The starting design is a nanobody modelled against the nucleotidyl transferase AbiEii toxin, from a type IV toxin-antitoxin system of Actinomycetes. It sits across an acidic helical surface and a loop near the end of the target chain. Every structure and outcome described here is a computed prediction, plausible but untested by experiment.

Target sequence: MPNLPDHHRRLLADALTAGQPFGLALMGGYAVQAHGIVHRPSQDLDFATEHPAAMSQIIEHVTRSLSERGWHVSVIDIAPLKARFLATDPATGSACEVDLLKEVLWRPPALLDIGPVLDLDDLMGTKVRALGDRGLARDAIDVHAARHRYSTAELESLAARRPEEFDLQELHDRLESLEWISDMEFEAYGLDTAAITELRNWAQDWLDDLAQRLAEPYAEPDE

Starting nanobody: EVQLLESGGGEVQPGGSLRLSCAASGFTFSRYSLSWYRQAPGKQREWVSVILSFGITFYAESVKGRFTISRDNAKNTLYLQMSSLRAEDTAVYYCVRQLRRRARDPNNPNNYWGQGTLVTVKP

The predicted pose of the binder on its target:
């Protein structure tokens, strides 16, 4: 994992240890990198759990365990299905945001060298949903990186496995919006002009396919 | 037939504000993304801002924080609120109906352009 700074590596290990009673598994950008799908910088750590305990109990345990291991922890936000905290290494001043998410998983976590990581199918389902929900450059990069392992139909199916309704119109709209994201936002993740062009073409092909499937009276006969 | 009619241009002092309007007809306004482009004297047309059919907006870096694009689907009207205007903003401003595919390609033959409205920011 070439884009994992030493303080993120230590925090990842400590957080997986702290969260072991709750079955925490790595997800998000570092999980995509752990599976060898993409090499891009990430700023945050994300963990999933299926444990039925209240999120407040889970975050209290995890943050206390991290504090006992020397981290300075500041809770940012707790909701029933998501919690966020900031972990700071007091020796270096380096800080990292950590998200805990309640998830429903179809596969058990994969056991990689770094510890438990979401199975690639479940992980990609979450990434396609992130693409449809927010459509950030990094969401597009991560889903595009999986294009040689999954067709777009398979990616849609993986997203649809999640318990929430999956809205293909929202995915269509977010794919459309990618054209308007500046090249600089992609360049911040190390993509050159050729890679950005290829990603945009891939997204346009998916957009064309979705538009055809979502039913389309032409608005005007101007073609 | 598609028509895009811009208005609201004029002369303004640096730091001033203008609001541009674009009245649209001849197509289902709510189904299209709409944008503003501008062309300064002796320069190529440059993209300024877009509002997508579902309401998300994007801005060129040179205008972020100063310009606000909006649409009123009930009135078939696109707006550009410009504030903190600078001499560099002097240009003819065009309303453009974007297609979904290849939207930023200025040579896309399916984009429709208005006639433009002149904005002059006095030095």
């Amino acid at each position: 994992m070439p884009n994992l700074p030493d303080h993120h590596r230590r925090l990842l290990a400590d957080a997986l240890t702290a969260g072991q009673p709750f079955g925490l598994a790595l997800m998000g950008g570092y999980a995509v990198q752990a599976h060898g799908i993409v090499h891009r910088p990430s700023q945050d750590l994300d963990f999933a759990t299926e444990h039925p305990a209240a999120m407040s109990q889970i975050i209290e345990h995890v943050t206390r365990s991290l504090s006992e291991r020397g981290w300075h922890v500041s809770v940012i936000d707790i909701a029933p299905l998501k919690a966020r905290f900031l972990a700071t290494d007091p020796a270096t001043g380096s800080a990292c945001e950590v998200d805990l998410l309640k998830e429903v998983l179809w596969r058990p976590p994969a056991l990689l060298d770094i510890g438990p990581v979401l199975d690639l199918d479940d992980l990609m389902g979450t990434k396609v949903r992130a693409l449809g929900d927010r459509g950030l450059a990094r969401d597009a990069i991560d889903v595009h990186a999986a294009r040689h392992r999954y067709s777009t139909a398979e990616l849609e199916s993986l997203a649809a496995r999640r318990p929430e309704e999956f809205d293909l119109q929202e995915l269509h709209d977010r794919l459309e919006s990618l054209e308007w994201i500046s090249d600089m936002e992609f360049e911040a993740y190390g993509l050159d002009t050729a890679a950005i062009t290829e990603l945009r073409n891939w997204a346009q092909d998916w957009l064309d396919d979705l538009a055809q499937r979502l039913a389309e009276p032409y608005a005007e006969p101007d073609e | 037939e598609v028509q895009l009619l811009e208005s609201g241009g004029g002369e303004v002092q640096p730091g001033g504000s203008l609001r541009l309007s674009c009245a649209a007809s001849g197509f289902t306004f709510s189904r299209y993304s709409l944008s503003w482009y501008r062309q300064a004297p002796g320069k190529q047309r440059e993209w300024v801002s877009v509002i997508l059919s579902f309401g998300i907006t994007f801005y060129a870096e040179s205008v972020k924080g100063r310009f606000t694009i909006s649409r009123d689907n009930a009135k078939n009207t696109l707006y550009l609120q410009m504030s903190s205007l600078r001499a560099e903003d002097t240009a003819v401003y065009y309303c453009v109906r974007q297609l979904r595919r290849r939207a930023r390609d200025p040579n896309n033959p399916n984009n429709y352009w208005g006639q433009g409205t002149l904005v002059t920011v006095k030095p």

Numbering runs sequentially along each chain, with no antibody scheme, and every residue numbered above 123 belongs to the target. Target Trp180 is surrounded by the binder's Trp47, Val50, Leu52, Phe58, Gln98, Ala103 and Arg104. Binder Ser33 hydrogen-bonds to target Glu176, Arg101 pairs with target Asp208, and Arg31 reaches the backbone of target Pro217. Each round alters the reference, meaning the best design so far, and is judged against it.

What does Q98H do to binding? It is predicted to enhance binding, and the variant becomes the reference. In CDR3, glutamine and histidine both lie against target Trp180, but a compact ring may fit the flat indole better. Elsewhere, binder Tyr32 gains contact with target Glu220, while Arg100 leaves Glu176.

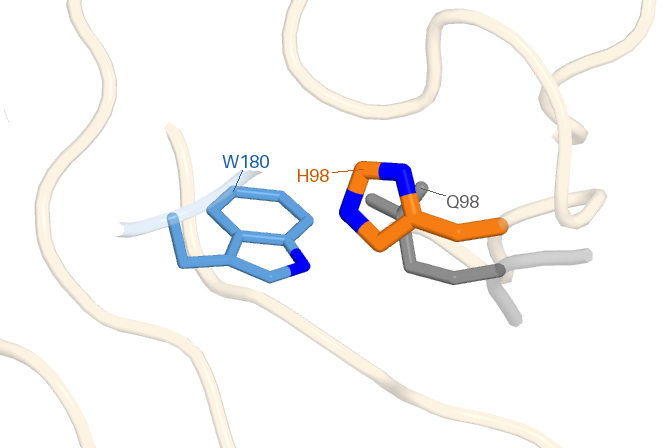
Q98H beside target Trp180, with the old side chain gray, the new one orange and the target blue. In every panel, a dashed line is a polar contact in that particular model; some don't hold up in repeat predictions, and the text doesn't count them.

True or false: does R97W+R102S bind less tightly than the reference? True, in the model it binds less tightly. In CDR3, Arg97 only grazes target Glu223, and tryptophan finds no lasting partner. Position 102 trades a hydrogen bond to target Asn201 for bonds to Glu176 and Trp180. The pose shifts and binder Arg104 loses contact with Glu179, so the new bonds may come at the expense of the wider fit.

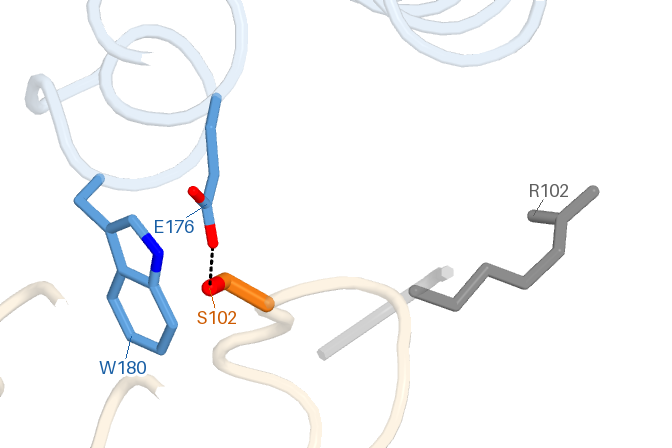
R102S near target Glu176 and Trp180, with the old binder laid onto the new pose.

Is the F54R+R101S+A103P version a better binder than the reference? No, it is predicted to be a poorer one. Arg54 in CDR2 adds a salt bridge to target Asp173, and Pro103 in CDR3 touches Glu179 as well as Trp180. Ser101, however, gives up arginine's salt bridges to target Asp205 and Asp208, and the binder moves. That loss may matter, but the three effects cannot be separated here.

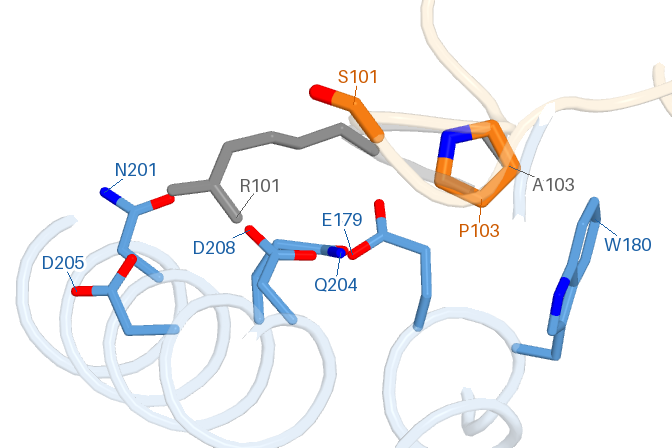
R101S and A103P among target residues including Glu179, Trp180, Asp205 and Asp208.

Does R101G leave affinity intact? No, predicted affinity drops. Glycine has no side chain to pair with target Asp205 and Asp208, and only brushes that helix. The pose shifts and binder Arg102 takes up a bridge to Asp208, without making up the difference. A plausible reading is that glycine removes an anchor and loosens CDR3 while offering little in return.

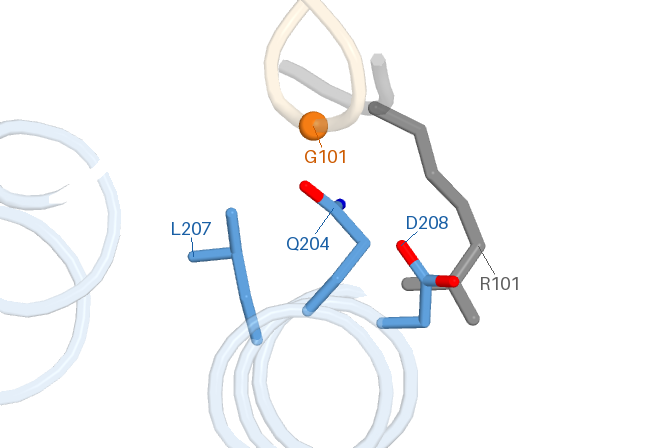
R101G near target Gln204, Leu207 and Asp208, with the old binder laid onto the new pose.

What does F58H do to the interaction with the target? Nothing notable: the modelled interaction holds, and the reference stays as it is. Histidine keeps this CDR2 position against target Ser177 and Trp180 but lets go of Ile181, while binder Ile56 picks up Asp173. Either ring seems able to cover this patch.

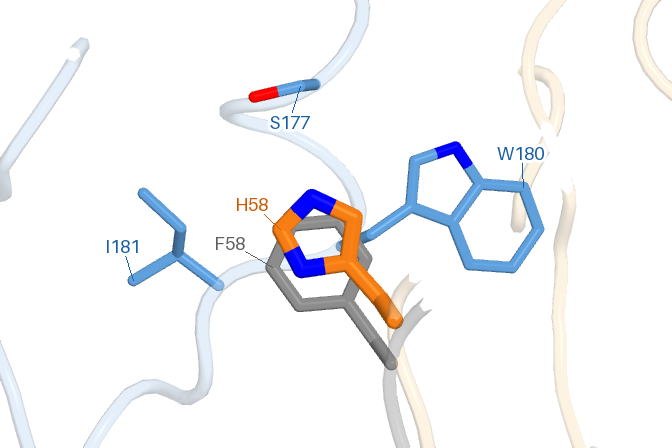
F58H beside target Ser177, Trp180 and Ile181.

How does F54R+R101P affect binding? It greatly enhances predicted binding, and both changes join Q98H in the reference. Where Phe54 merely rests on target Asp173, arginine forms salt bridges to Asp173 and Glu216 and a hydrogen bond to Gln169, a natural match for an acidic patch. Pro101 gives up the bridges to target Asp205 and Asp208 and lies against Tyr218.

In the shifted pose, binder Arg31 and Tyr32 both settle against target Pro217, and Arg31 bonds to the backbone of Ala215. Proline may hold CDR3 in a shape suited to this target loop, though neither change is tested alone.

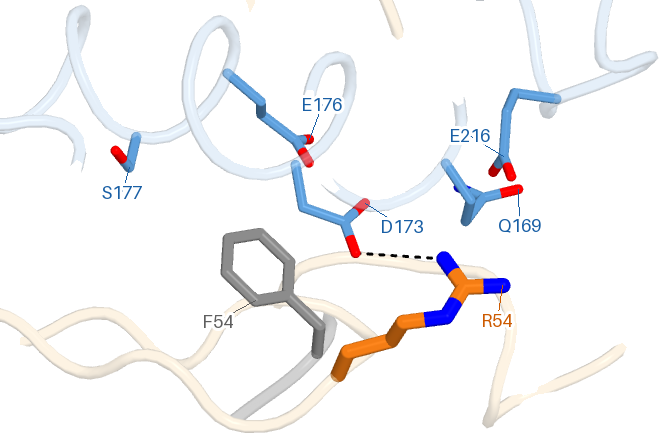
F54R among target Gln169, Asp173, Glu176, Ser177 and Glu216.

True or false: does L99V bind less tightly than the reference? True, it is predicted to bind far less tightly. Leu99 in CDR3 spans target Pro217, Tyr218 and Ala219, whereas the shorter valine reaches only Ala219. Binder Arg100 loses its backbone bond with Ala219, and Arg31 its bond to Ala215. Leucine's reach probably helps seat the target loop for its neighbours too.

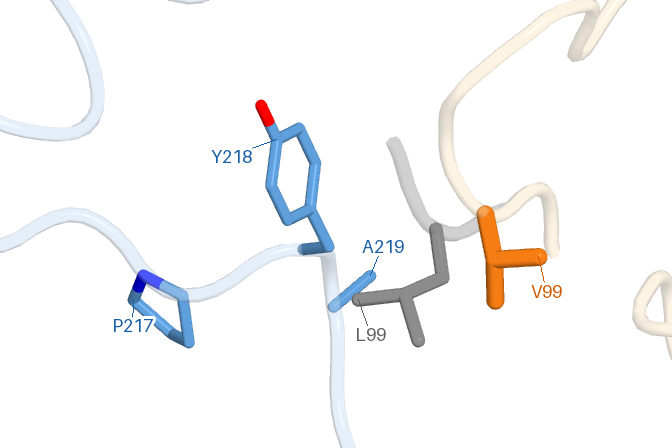
L99V against target Pro217, Tyr218 and Ala219.

Does R54Y+L99N make a better binder than the reference? No, the model makes it a much poorer one. Tyr54 still touches target Asp173 but has no charge for the salt bridges, and the bond to Gln169 goes as well. Polar Asn99 keeps none of leucine's hold on the target loop. Two parts of the interface suffer together, and either could account for the decline.

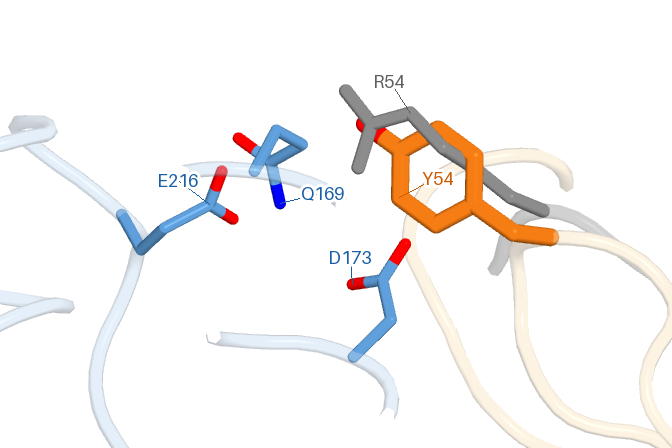
R54Y near target Gln169, Asp173 and Glu216.

Is affinity intact after H98Y? No, computed affinity drops sharply. Tyrosine stays against target Trp180, as histidine does, and even adds hydrogen bonds to Glu176 and Trp180. The contacts do not explain the result. The larger ring may be awkward to accommodate, and extra hydrogen bonds need not mean a better design.

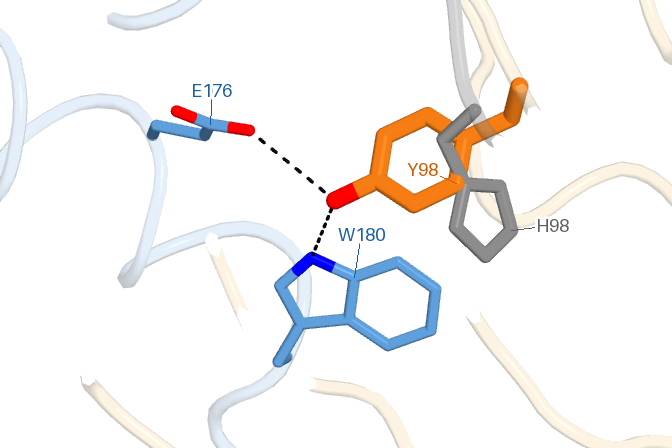
H98Y beside target Glu176 and Trp180.

What does H98M+R100H+R102L do to the interaction? It is predicted to loosen it severely. The variant cannot be placed reliably, so only the old contacts offer clues. In the reference, His98 meets target Trp180, while Arg100 pairs with Glu176, leans on Tyr218 and hydrogen-bonds to His172 and the loop backbone. Arg102 makes only glancing contact. Losing Arg100 looks costly, although the blame may be shared.

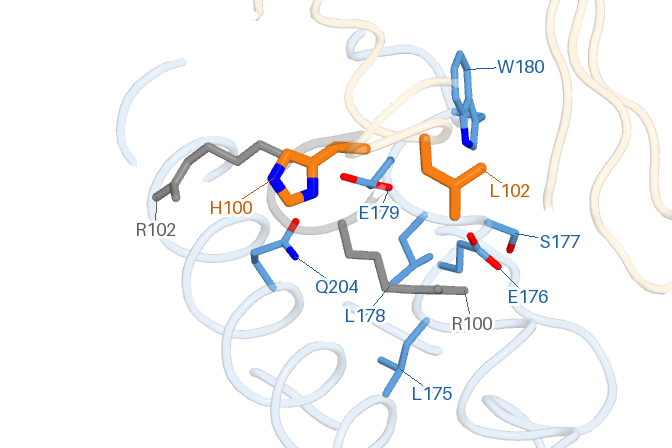
R100H and R102L near target Glu176, Glu179, Trp180 and Gln204, with the variant laid onto the earlier design's pose.

What happens to binding with I56W+F58H+P101F? Predicted binding is greatly impaired. Trp56 in CDR2 touches target Asp173 and Arg174, as isoleucine does, and His58 bonds to Ser177 but leaves Ile181. Phe101 meets target Asp208 and Ala211 in place of Tyr218. As the pose moves, binder Arg31 and Tyr32 come away from Pro217, suggesting that a lost grip on the target loop is the problem.

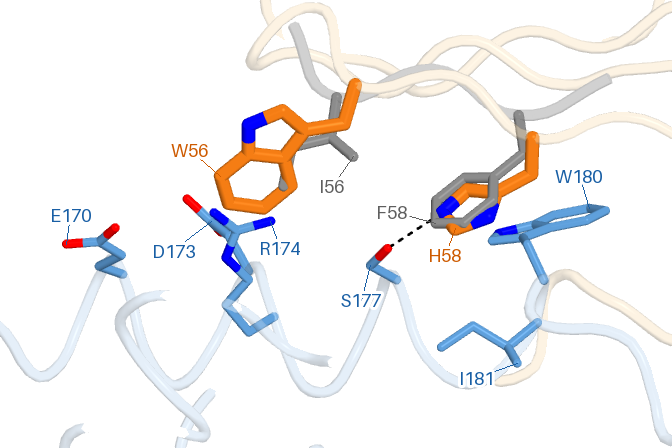
F58H and I56W among target residues including Asp173, Arg174, Ser177 and Trp180.

True or false: does R31M+I56L+P101K bind less tightly than the reference? True, and by a wide predicted margin. Met31 in CDR1 stays on target Pro217 but cannot make arginine's hydrogen bond to Ala215. Leu56 keeps isoleucine's partners. Lys101 exchanges target Tyr218 for Gln204 and a salt bridge to Asp208, while binder Tyr32 and Leu99 lose Pro217. The restored bridge appears to be poor compensation for those loop contacts.

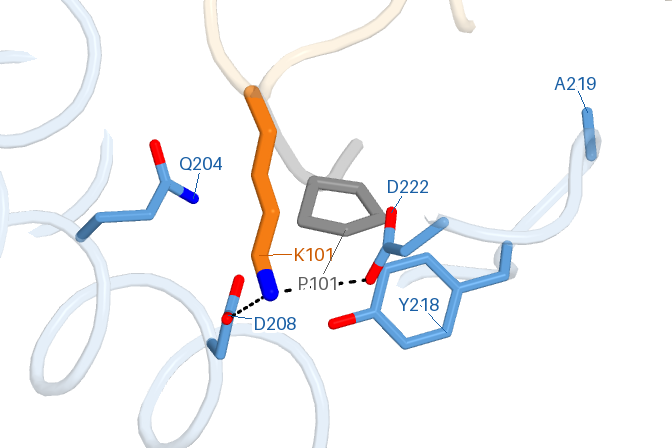
P101K with target Gln204, Asp208, Tyr218, Ala219 and Asp222.

Is the S33A+F58H+R104S version a better binder than the reference? Yes, it is predicted to be better, and all three changes are carried forward. Ala33 in CDR1 gives up serine's hydrogen bond to target Glu176. His58 bonds to both the side chain and backbone of Ser177 while retaining Trp180 and Ile181. In CDR3, Ser104 replaces arginine's bonds to the backbone of target Glu179 and Trp180 with bonds to Glu179 alone, still touching both residues.

Binder Arg100 also gains a salt bridge to Glu216 and loses its bond to His172. Since F58H alone is neutral in an earlier reference, any benefit from it probably depends on its surroundings.

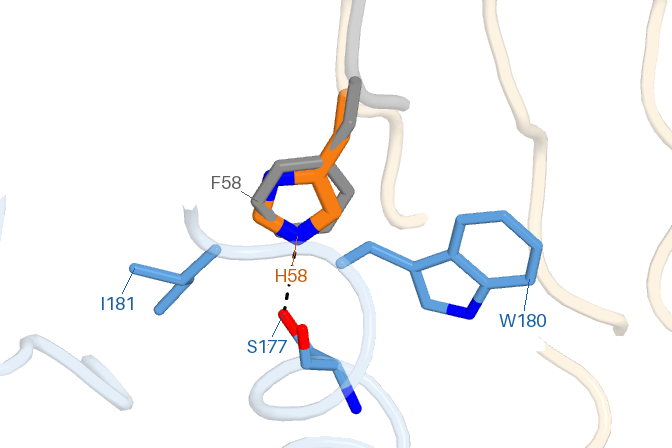
F58H with target Ser177, Trp180 and Ile181.

Does R31S+I56L+S104R leave affinity intact? No, affinity is expected to drop. Ser31 seems too short to reach target Ala215 and Pro217, and Leu56 lacks isoleucine's contact with Ser177. Arg104 still hydrogen-bonds to target Glu179 but no longer nestles against it. Each position surrenders something, so none can be singled out.

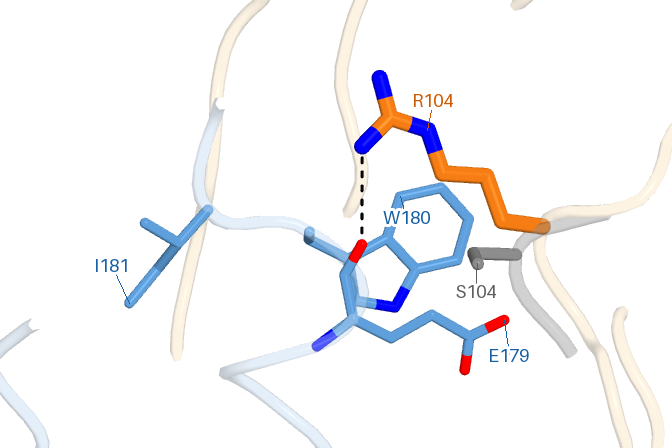
S104R beside target Glu179, Trp180 and Ile181.

How does R31S+L99T affect the interaction with the target? It loosens the modelled interaction greatly. Neither small polar residue stays in contact with the target loop that Arg31 and Leu99 hold. Binder Tyr32 also loses Pro217, and Arg100 its backbone bond with Ala219. Both losses echo L99V, which suggests that removing leucine contributes here too.

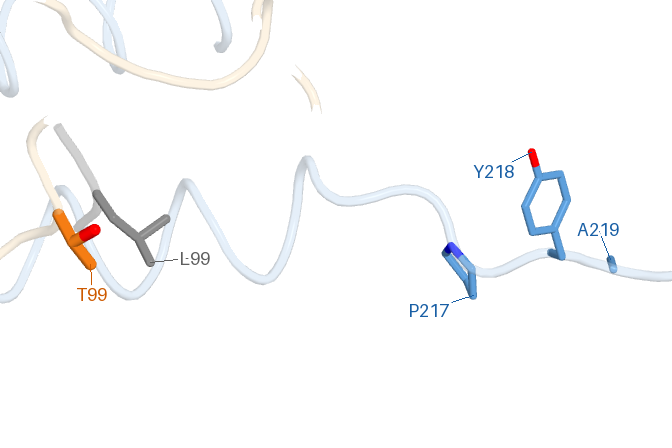
L99T near target Pro217, Tyr218 and Ala219.

What does Y32W+R54T+S104I do to binding? It is predicted to impair binding severely, and the model settles on no trustworthy placement. In the reference, Tyr32 rests on target Pro217, Arg54 bridges Asp173 and Glu216, and Ser104 bonds to Glu179. The changes add bulk, remove a charge and remove a hydroxyl, respectively, and any of these could be responsible.

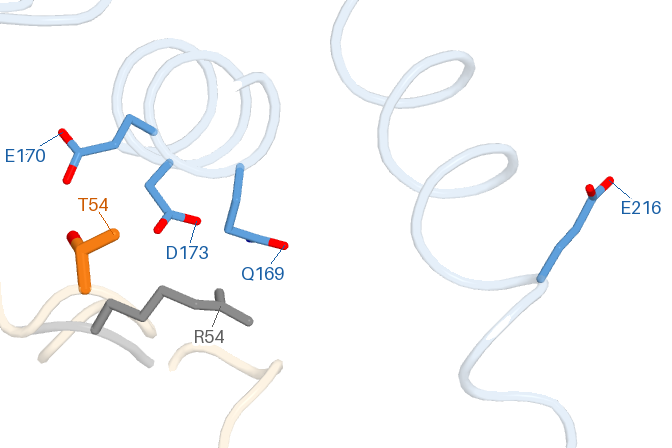
R54T with target Gln169, Glu170, Asp173 and Glu216.

The best design of the series is the reference from round thirteen, S33A+F54R+F58H+Q98H+R101P+R104S. It is predicted to bind far better than the start, with a confidently modelled interface.

Its sequence: EVQLLESGGGEVQPGGSLRLSCAASGFTFSRYALSWYRQAPGKQREWVSVILSRGITHYAESVKGRFTISRDNAKNTLYLQMSSLRAEDTAVYYCVRHLRPRASDPNNPNNYWGQGTLVTVKP

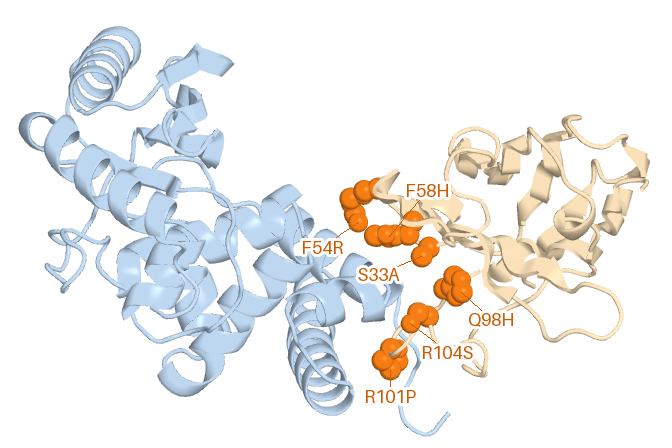
The whole final complex, with the target pale blue, the binder pale orange and the side chains that differ from the start as orange spheres.

The predictions favor a binder that holds three parts of this target together. Around target Trp180, they favor the binder's hydrophobic Trp47 and Val50, a compact histidine at 98 and a ring at 58, where histidine can also bond to Ser177. Serine at 104 suits the neighbouring Glu179, though its own share is untested. Facing target Asp173, Glu176 and Glu216, they favor long, positive arginines at binder positions 54 and 100. Along the target loop from Ala215 to Ala219, they favor leucine at 99, supported by Arg31, Tyr32, Pro101 and the backbone of Arg100.

The clearest things to avoid, each shown by a single change, are shortening Leu99 to valine, enlarging His98 to tyrosine and putting glycine at 101. Combined changes also argue against polar residues at 99, removing the arginines at 31, 54 or 100, and replacing Pro101 with a long side chain that turns toward target Asp208 and away from the loop.